# Nanobody variants against a Mesorhizobium DUF768 domain-containing protein

The target is a DUF768 domain-containing protein from an unclassified Mesorhizobium, and the sequence used may represent one domain of it.

Target sequence: MTREEAEQGVRYFCTKWAEERGLPHQPENPRFSDFFSWLEQKSPGNLKFRSSTSVRDDVERWLIDEFKQGRRY

Starting nanobody (VHH) sequence: QLQLVESGGGLVQPGGSLRLSCEASGFTFSRSPMYWYRQAPGKQRELVAFISSDDGTKYADSVKGRFTISRDNAKNTVYLQMNSLRPEDTAIYYCVTDALASGKWEEYWGKGTPVTVSS

This is the structural model for those sequences.
Amino acid sequence: MTREEAEQGVRYFCTKWAEERGLPHQPENPRFSDFFSWLEQKSPGNLKFRSSTSVRDDVERWLIDEFKQGRRY
Amino acid sequence: QLQLVESGGGLVQPGGSLRLSCEASGFTFSRSPMYWYRQAPGKQRELVAFISSDDGTKYADSVKGRFTISRDNAKNTVYLQMNSLRPEDTAIYYCVTDALASGKWEEYWGKGTPVTVSS
Repeated sequence: MTREEAEQGVRYFCTKWAEERGLPHQPENPRFSDFFSWLEQKSPGNLKFRSSTSVRDDVERWLIDEFKQGRRY
Repeated sequence: QLQLVESGGGLVQPGGSLRLSCEASGFTFSRSPMYWYRQAPGKQRELVAFISSDDGTKYADSVKGRFTISRDNAKNTVYLQMNSLRPEDTAIYYCVTDALASGKWEEYWGKGTPVTVSS
């Protein structure tokens, strides 16, 4: 899949992850390693894209950004 | 166009068995998680079973040991084997996925297949 499709997917799954863990819909300090492991089990195909840095770094950045945007509102 | 088509529901006596099927199309089935949800009359939808694209599974406590989810990627089909059925299993059962379609990841629901467990 394209990197853009993967980004949209990671942001989509952030909300799913928070819901499954009973967290507030916008947790202040999401644990990246927990989210990444969950995503590997939930939808490993979402991690199959080309990255100029690394897949893990891209996913971490998108996770942090998604929850910062939600906290703003 | 993404479609999820459930079948195999019906009327069954307590202690009986049913096997539900969900045929999927319009997305890359082998890369998507698949779920069975159910909704009994007057109740909220609840997750029954989950299977990842890597065949990892999870079950609601109320169905553990009685229900088995499986997938066949060659047939684009997910199954729910329901054994030792009880009246409280009466519900509409929905096939659900998170899938990439038309460039976006979204949640998709089938129309459901009714299951009635009664004497």

The site is largely helical and spans target residues M1 to K16 and Q41 to K48. In the starting design, binder CDR3 residue W105 lies across target Y12, F13 and their neighbors, while binder L100 rests on target E5. Binder D98 and E107, also in CDR3, form salt bridges with target K16. Nearby, binder Y35 and F50 meet target K42, and binder D54 sits against target P44.

Residues are numbered sequentially along each chain, without an antibody numbering scheme. All structures and outcomes here come from computation, and none reflects a measurement. Each design is made from, and compared with, the best one so far, called the template.

(1) G103I replaces a CDR3 glycine that only grazes target E5 and Q8. The design underperforms the template in silico and is set aside. It yields no reliable pose, so contacts cannot explain the loss. The loop may need the flexibility of glycine or lack room for a branched side chain.

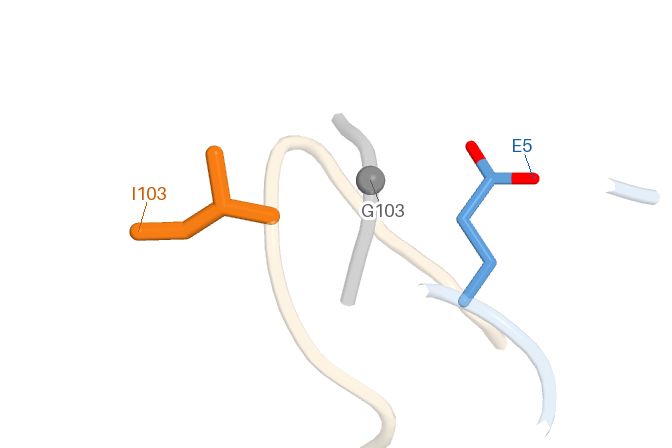
Binder mutation G103I is shown near target E5, with the old side chain in gray, the new one in orange and target residues in blue. Dashes in these pictures mark polar contacts in a single prediction; only those that persist from model to model count as bonds in the text.

(2) S53M lengthens a CDR2 serine that lies at the edge of contact with target P44. In silico, the mutant underperforms, and the template keeps serine. The complex cannot be modelled with confidence, but a plausible reading is that the position suits a small polar group better than a long nonpolar one.

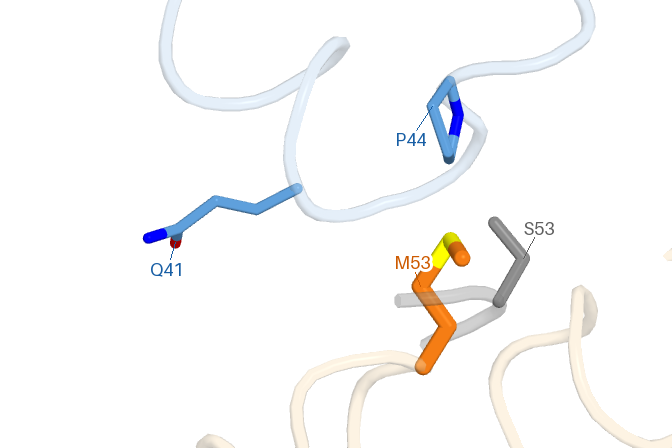
Binder mutation S53M is shown with target Q41 and P44.

(3) W105M changes the CDR3 tryptophan that lies against target M1, Q8, G9, Y12, F13 and N46, with hydrogen bonds to N46 and, through its backbone, to Q8. The computed result is about level with the template, which stays in place. Methionine retains close contact only with target G9 and Y12. This suggests that covering the center of the patch matters more than the full reach of tryptophan or its hydrogen bonds.

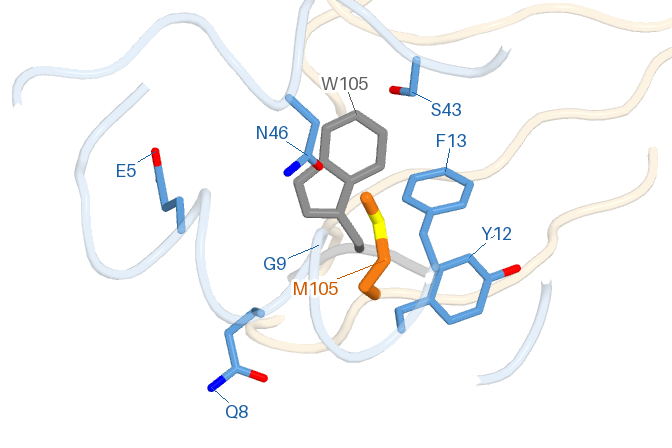
Binder mutation W105M is shown among target E5, Q8, G9, Y12, F13, S43 and N46.

(4) S52K puts a long, positively charged side chain in place of a CDR2 serine that brushes target Q41 and K42. This design underperforms by a wide margin in silico and is dropped. No dependable pose emerges. Crowding is a possible cause, perhaps compounded by repulsion from target K42.

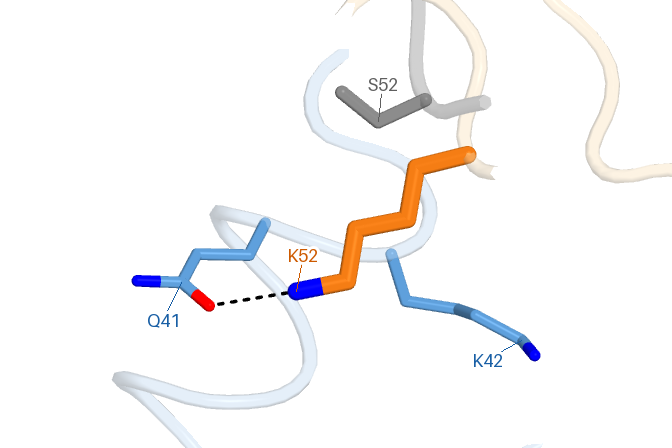
Binder mutation S52K is shown beside target Q41 and K42.

(5) S53V exchanges the CDR2 serine that skims target P44 for a compact, branched hydrophobic residue. Valine underperforms serine in silico, leaving the template unchanged. Its placement on the target is uncertain. Since methionine also falls short, either added bulk or loss of the hydroxyl may be responsible.

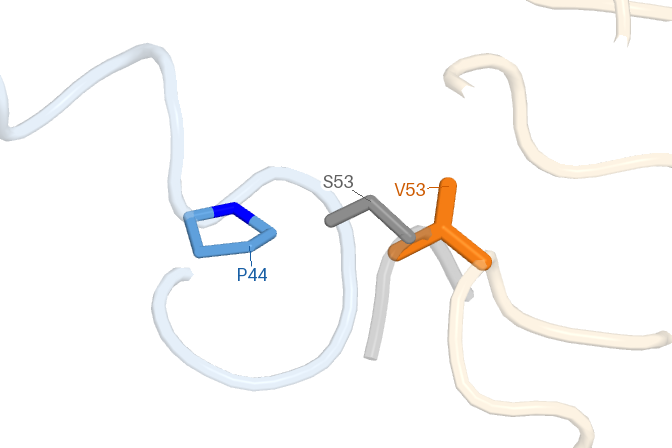
Binder mutation S53V is shown next to target P44.

(6) R31L replaces a CDR1 arginine that makes only glancing contact with target M1, S43 and G45. The design outperforms the template in silico and takes its place. Leucine settles against target G45. Glycine leaves the target backbone accessible, and a nonpolar side chain probably covers that surface better than a flexible, charged one that favors water.

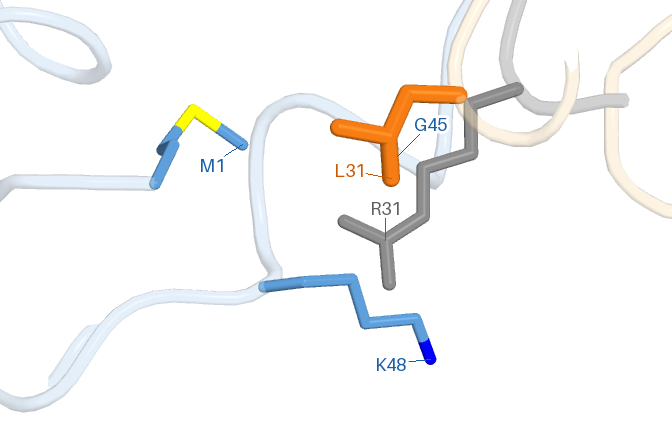
Binder mutation R31L is shown with target M1, G45 and K48.

(7) E106G removes a CDR3 glutamate side chain from a position in faint contact with target Y12. In silico, this outperforms the template, which now becomes R31L/E106G. Glycine is just as peripheral to Y12, so the contacts do not account for the gain. Extra backbone freedom may help the flanking binder residues W105 and E107 sit on the target.

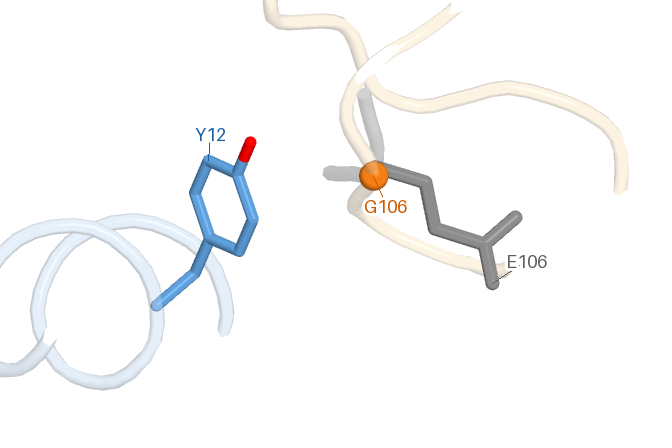
Binder mutation E106G is shown near target Y12.

(8) D98G strips the side chain from a CDR3 aspartate that rests against target Y12, F13 and K16, hydrogen-bonds to Y12 and forms a salt bridge with K16. The mutant underperforms severely in silico, and aspartate is retained. No credible pose is obtained. Loss of the carboxylate's interactions is the likely cause, although glycine could also loosen the loop.

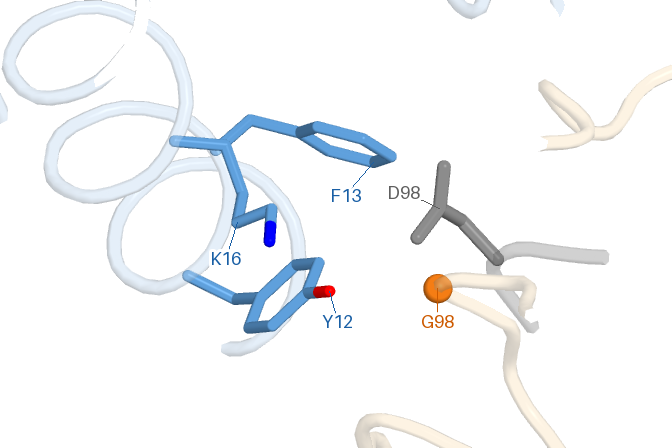
Binder mutation D98G is shown with target Y12, F13 and K16.

(9) S53D introduces a negative charge at the CDR2 serine, which in the current template hydrogen-bonds to the backbone of target G45. The design underperforms in silico and is not carried forward. Aspartate keeps that bond and adds contact with target P44. Elsewhere, however, packing is lost between binder L31 and target G45, binder S52 and target P44, and binder W105 and target N46. Even a polar replacement for this serine appears to unsettle the surrounding fit.

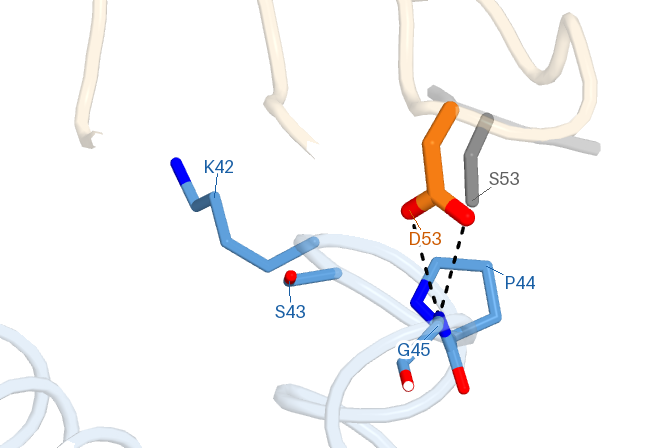
Binder mutation S53D is shown alongside target K42, S43, P44 and G45.

(10) D98A leaves a methyl group where the CDR3 aspartate bonds with target Y12 and K16 and touches F13. Alanine underperforms heavily in silico, so the template stands. As with glycine, the binder cannot be placed reliably. Because alanine does not share the unusual flexibility of glycine, the missing carboxylate is the simpler explanation for both results.

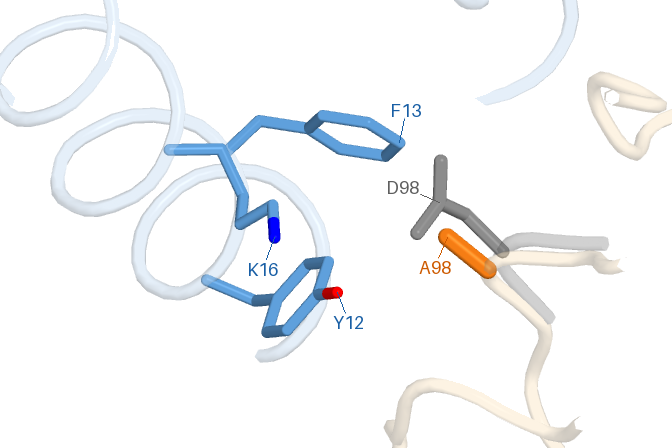
Binder mutation D98A is shown facing target Y12, F13 and K16.

(11) D54W places a large aromatic ring at the CDR2 aspartate that leans on target P44. In silico, the design greatly underperforms the template and is discarded. Tryptophan still touches P44 and also reaches target K48, so lost packing at this position does not explain the result. A small acidic residue may simply suit the neighborhood of that lysine better than a bulky neutral one.

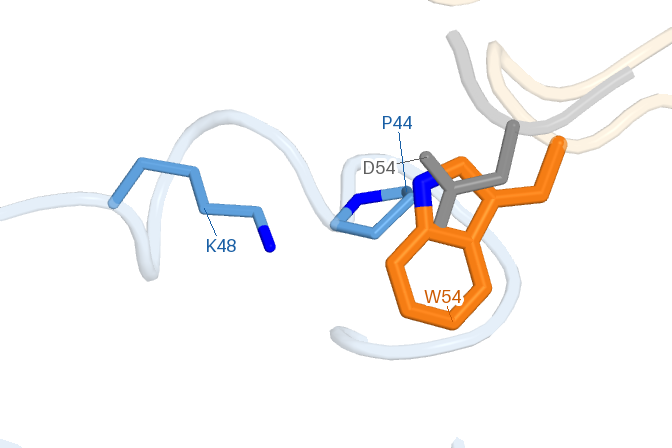
Binder mutation D54W is shown with target P44 and K48.

(12) S52M extends the CDR2 serine that now sits against target P44. It underperforms by a large margin in silico, and serine stays. Methionine lies on target Q41 and K42 instead, and the interface rearranges. Binder P33 gains packing and binder Y35 a hydrogen bond with target K42, while binder F50 loses its contact there. Binder S53 trades its bond to the target G45 backbone for contact with P44, which binder D54 leaves. The longer side chain seems to force CDR2 out of its seat.

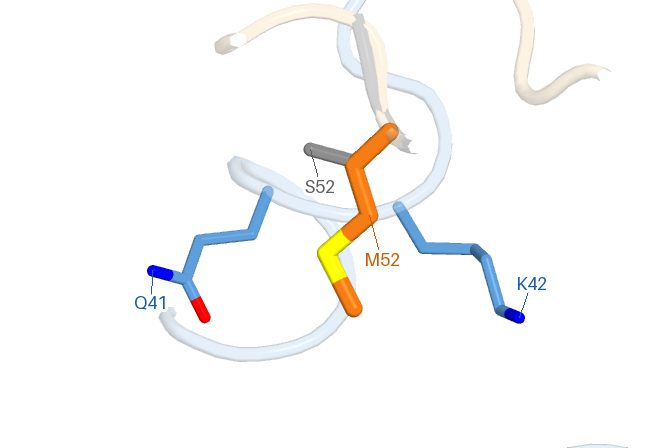
Binder mutation S52M is shown with target Q41 and K42, with the old binder superimposed on the new pose.

(13) Y35G removes the ring of a CDR1 tyrosine that hydrogen-bonds to target K42 in the starting design but only brushes it in the template. The two designs perform about equally in silico, and the mutation is not adopted. Glycine makes no lasting target contact, while binder D98 gains a salt bridge with target K42. Either the tyrosine contributes little here or the new charge pair offsets its loss.

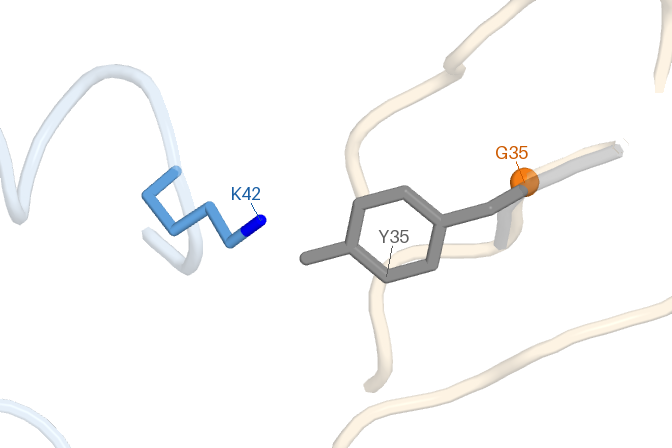
Binder mutation Y35G is shown near target K42.

(14) W105F substitutes a smaller aromatic ring for the CDR3 tryptophan, which in the template covers target M1, Q8, G9, Y12, F13 and N46 and hydrogen-bonds to the backbone of E5. Phenylalanine outperforms tryptophan in silico, making R31L/W105F/E106G the template. The new ring keeps to target Q8, G9, Y12 and F13. Binder L31 also gains contact with target M1, and binder D54 forms a salt bridge with target K48. Phenylalanine may cover the core of the patch more fully than methionine while leaving the other loops more room than tryptophan does.

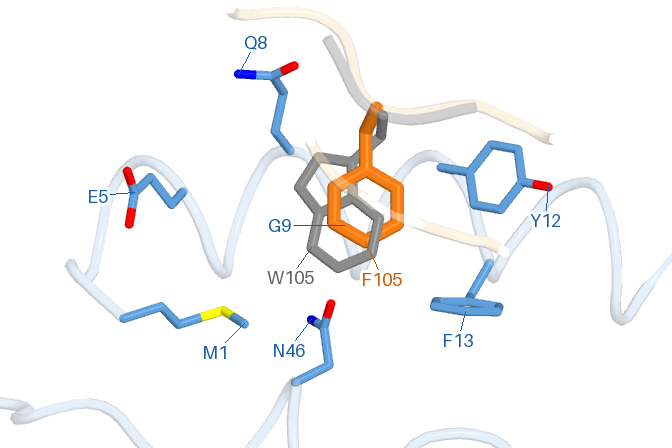
Binder mutation W105F is shown among target M1, E5, Q8, G9, Y12, F13 and N46.

(15) L31T puts a shorter, polar residue in place of the CDR1 leucine that contacts target M1 and G45. The design strongly underperforms in silico, and leucine is kept. Threonine makes a backbone-to-backbone hydrogen bond with target M1, touches T2 and hydrogen-bonds to E5, while the salt bridge between binder D54 and target K48 disappears. The new polar contacts apparently do not repay the loss of that bridge and of the nonpolar cover over G45.

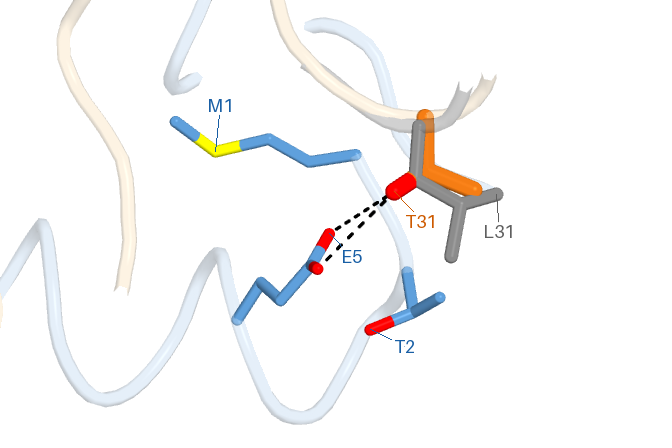
Binder mutation L31T is shown with target M1, T2 and E5, with the old binder overlaid on the new pose.

(16) L31H swaps the same leucine, lying against target M1 and G45, for a polar ring. Histidine underperforms in silico and is not retained. It only skims target M1, S43, G45 and N46. Although it has comparable bulk, its flat shape and polarity probably match this surface less well.

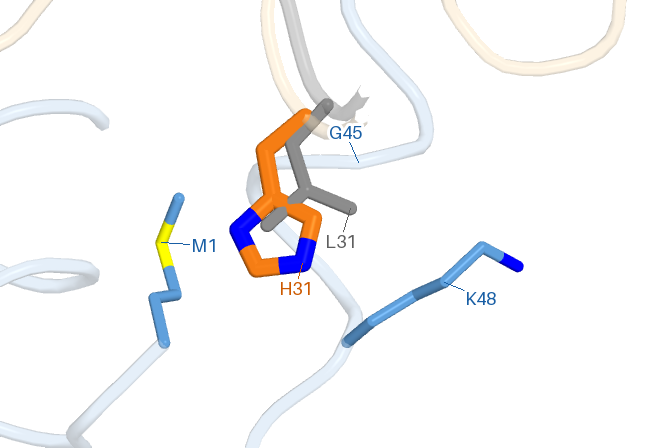
Binder mutation L31H is shown near target M1, G45 and K48.

(17) L31S reduces the CDR1 leucine on target M1 and G45 to a small hydroxyl-bearing side chain. In silico, the mutant underperforms sharply, and the template is unchanged. Serine makes only marginal contact with target M1, S43 and G45. Together with arginine, threonine and histidine, it suggests that this position needs both reach and nonpolar character.

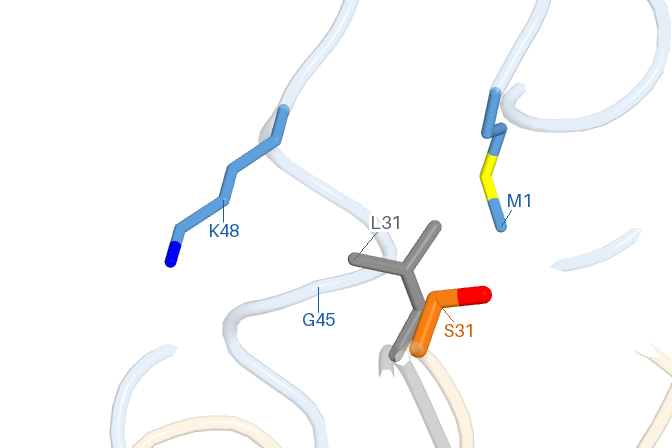
Binder mutation S at position 31 (L31S) is shown with target M1, G45 and K48.

(18) S52L introduces a branched hydrophobic residue at the CDR2 serine that abuts target P44. The design underperforms the template by far in silico and is set aside. Like methionine, leucine moves onto target Q41 and K42. Binder L31 exchanges target M1 for K48, binder F105 reaches target N46, and the backbone of binder G103 hydrogen-bonds to target Q8. Meanwhile, binder P33 and F50 lose their contacts with target S43 and K42, respectively. The large losses with lysine, methionine and leucine point to size as the shared problem.

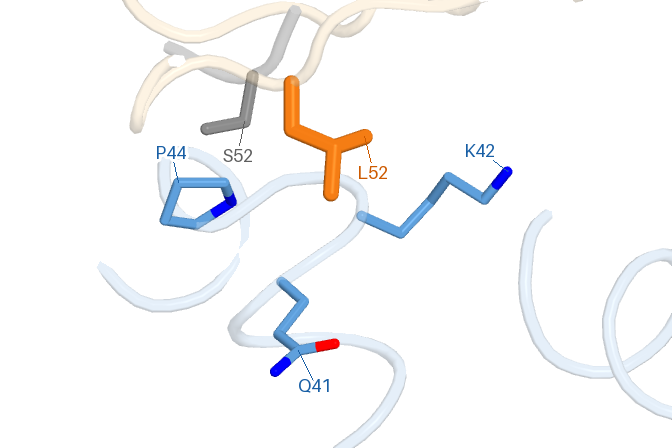
Binder mutation S52L is shown beside target Q41, K42 and P44.

The best design overall is R31L/W105F/E106G. It far outperforms the starting design in silico, and its interface is predicted with moderate confidence.

Final sequence: QLQLVESGGGLVQPGGSLRLSCEASGFTFSLSPMYWYRQAPGKQRELVAFISSDDGTKYADSVKGRFTISRDNAKNTVYLQMNSLRPEDTAIYYCVTDALASGKFGEYWGKGTPVTVSS

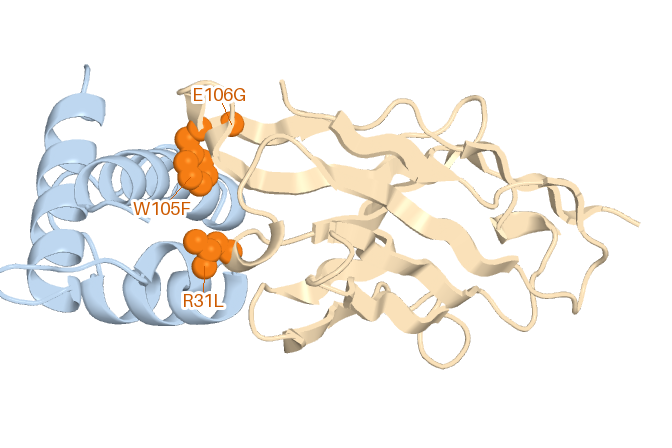
The whole final complex is shown with the target in pale blue, the binder in pale orange and the side chains that differ from the start as orange spheres.

Against this target, the predictions favor a CDR3 that combines an acidic anchor with a compact aromatic ring. Binder D98 engages target Y12 and K16, and binder F105 covers target Q8, G9, Y12 and F13, with glycine preferred over glutamate at binder position 106. In CDR1, they favor a nonpolar leucine at position 31, over target M1 and G45. In CDR2, they favor small serines at positions 52 and 53, against target P44 and the G45 backbone, and aspartate at 54 to pair with target K48. Binder P33, F50, L100 and E107 also contact the target, but no substitutions test them, and the ring of binder Y35 appears dispensable.

The predictions weigh against removing the carboxylate at binder position 98, enlarging 52 or 53, placing tryptophan at 54 or isoleucine at 103, and using polar or charged residues at 31. Additional contacts alone do not make a better modelled interface: the favored side chains fit their own patch while leaving neighboring contacts intact.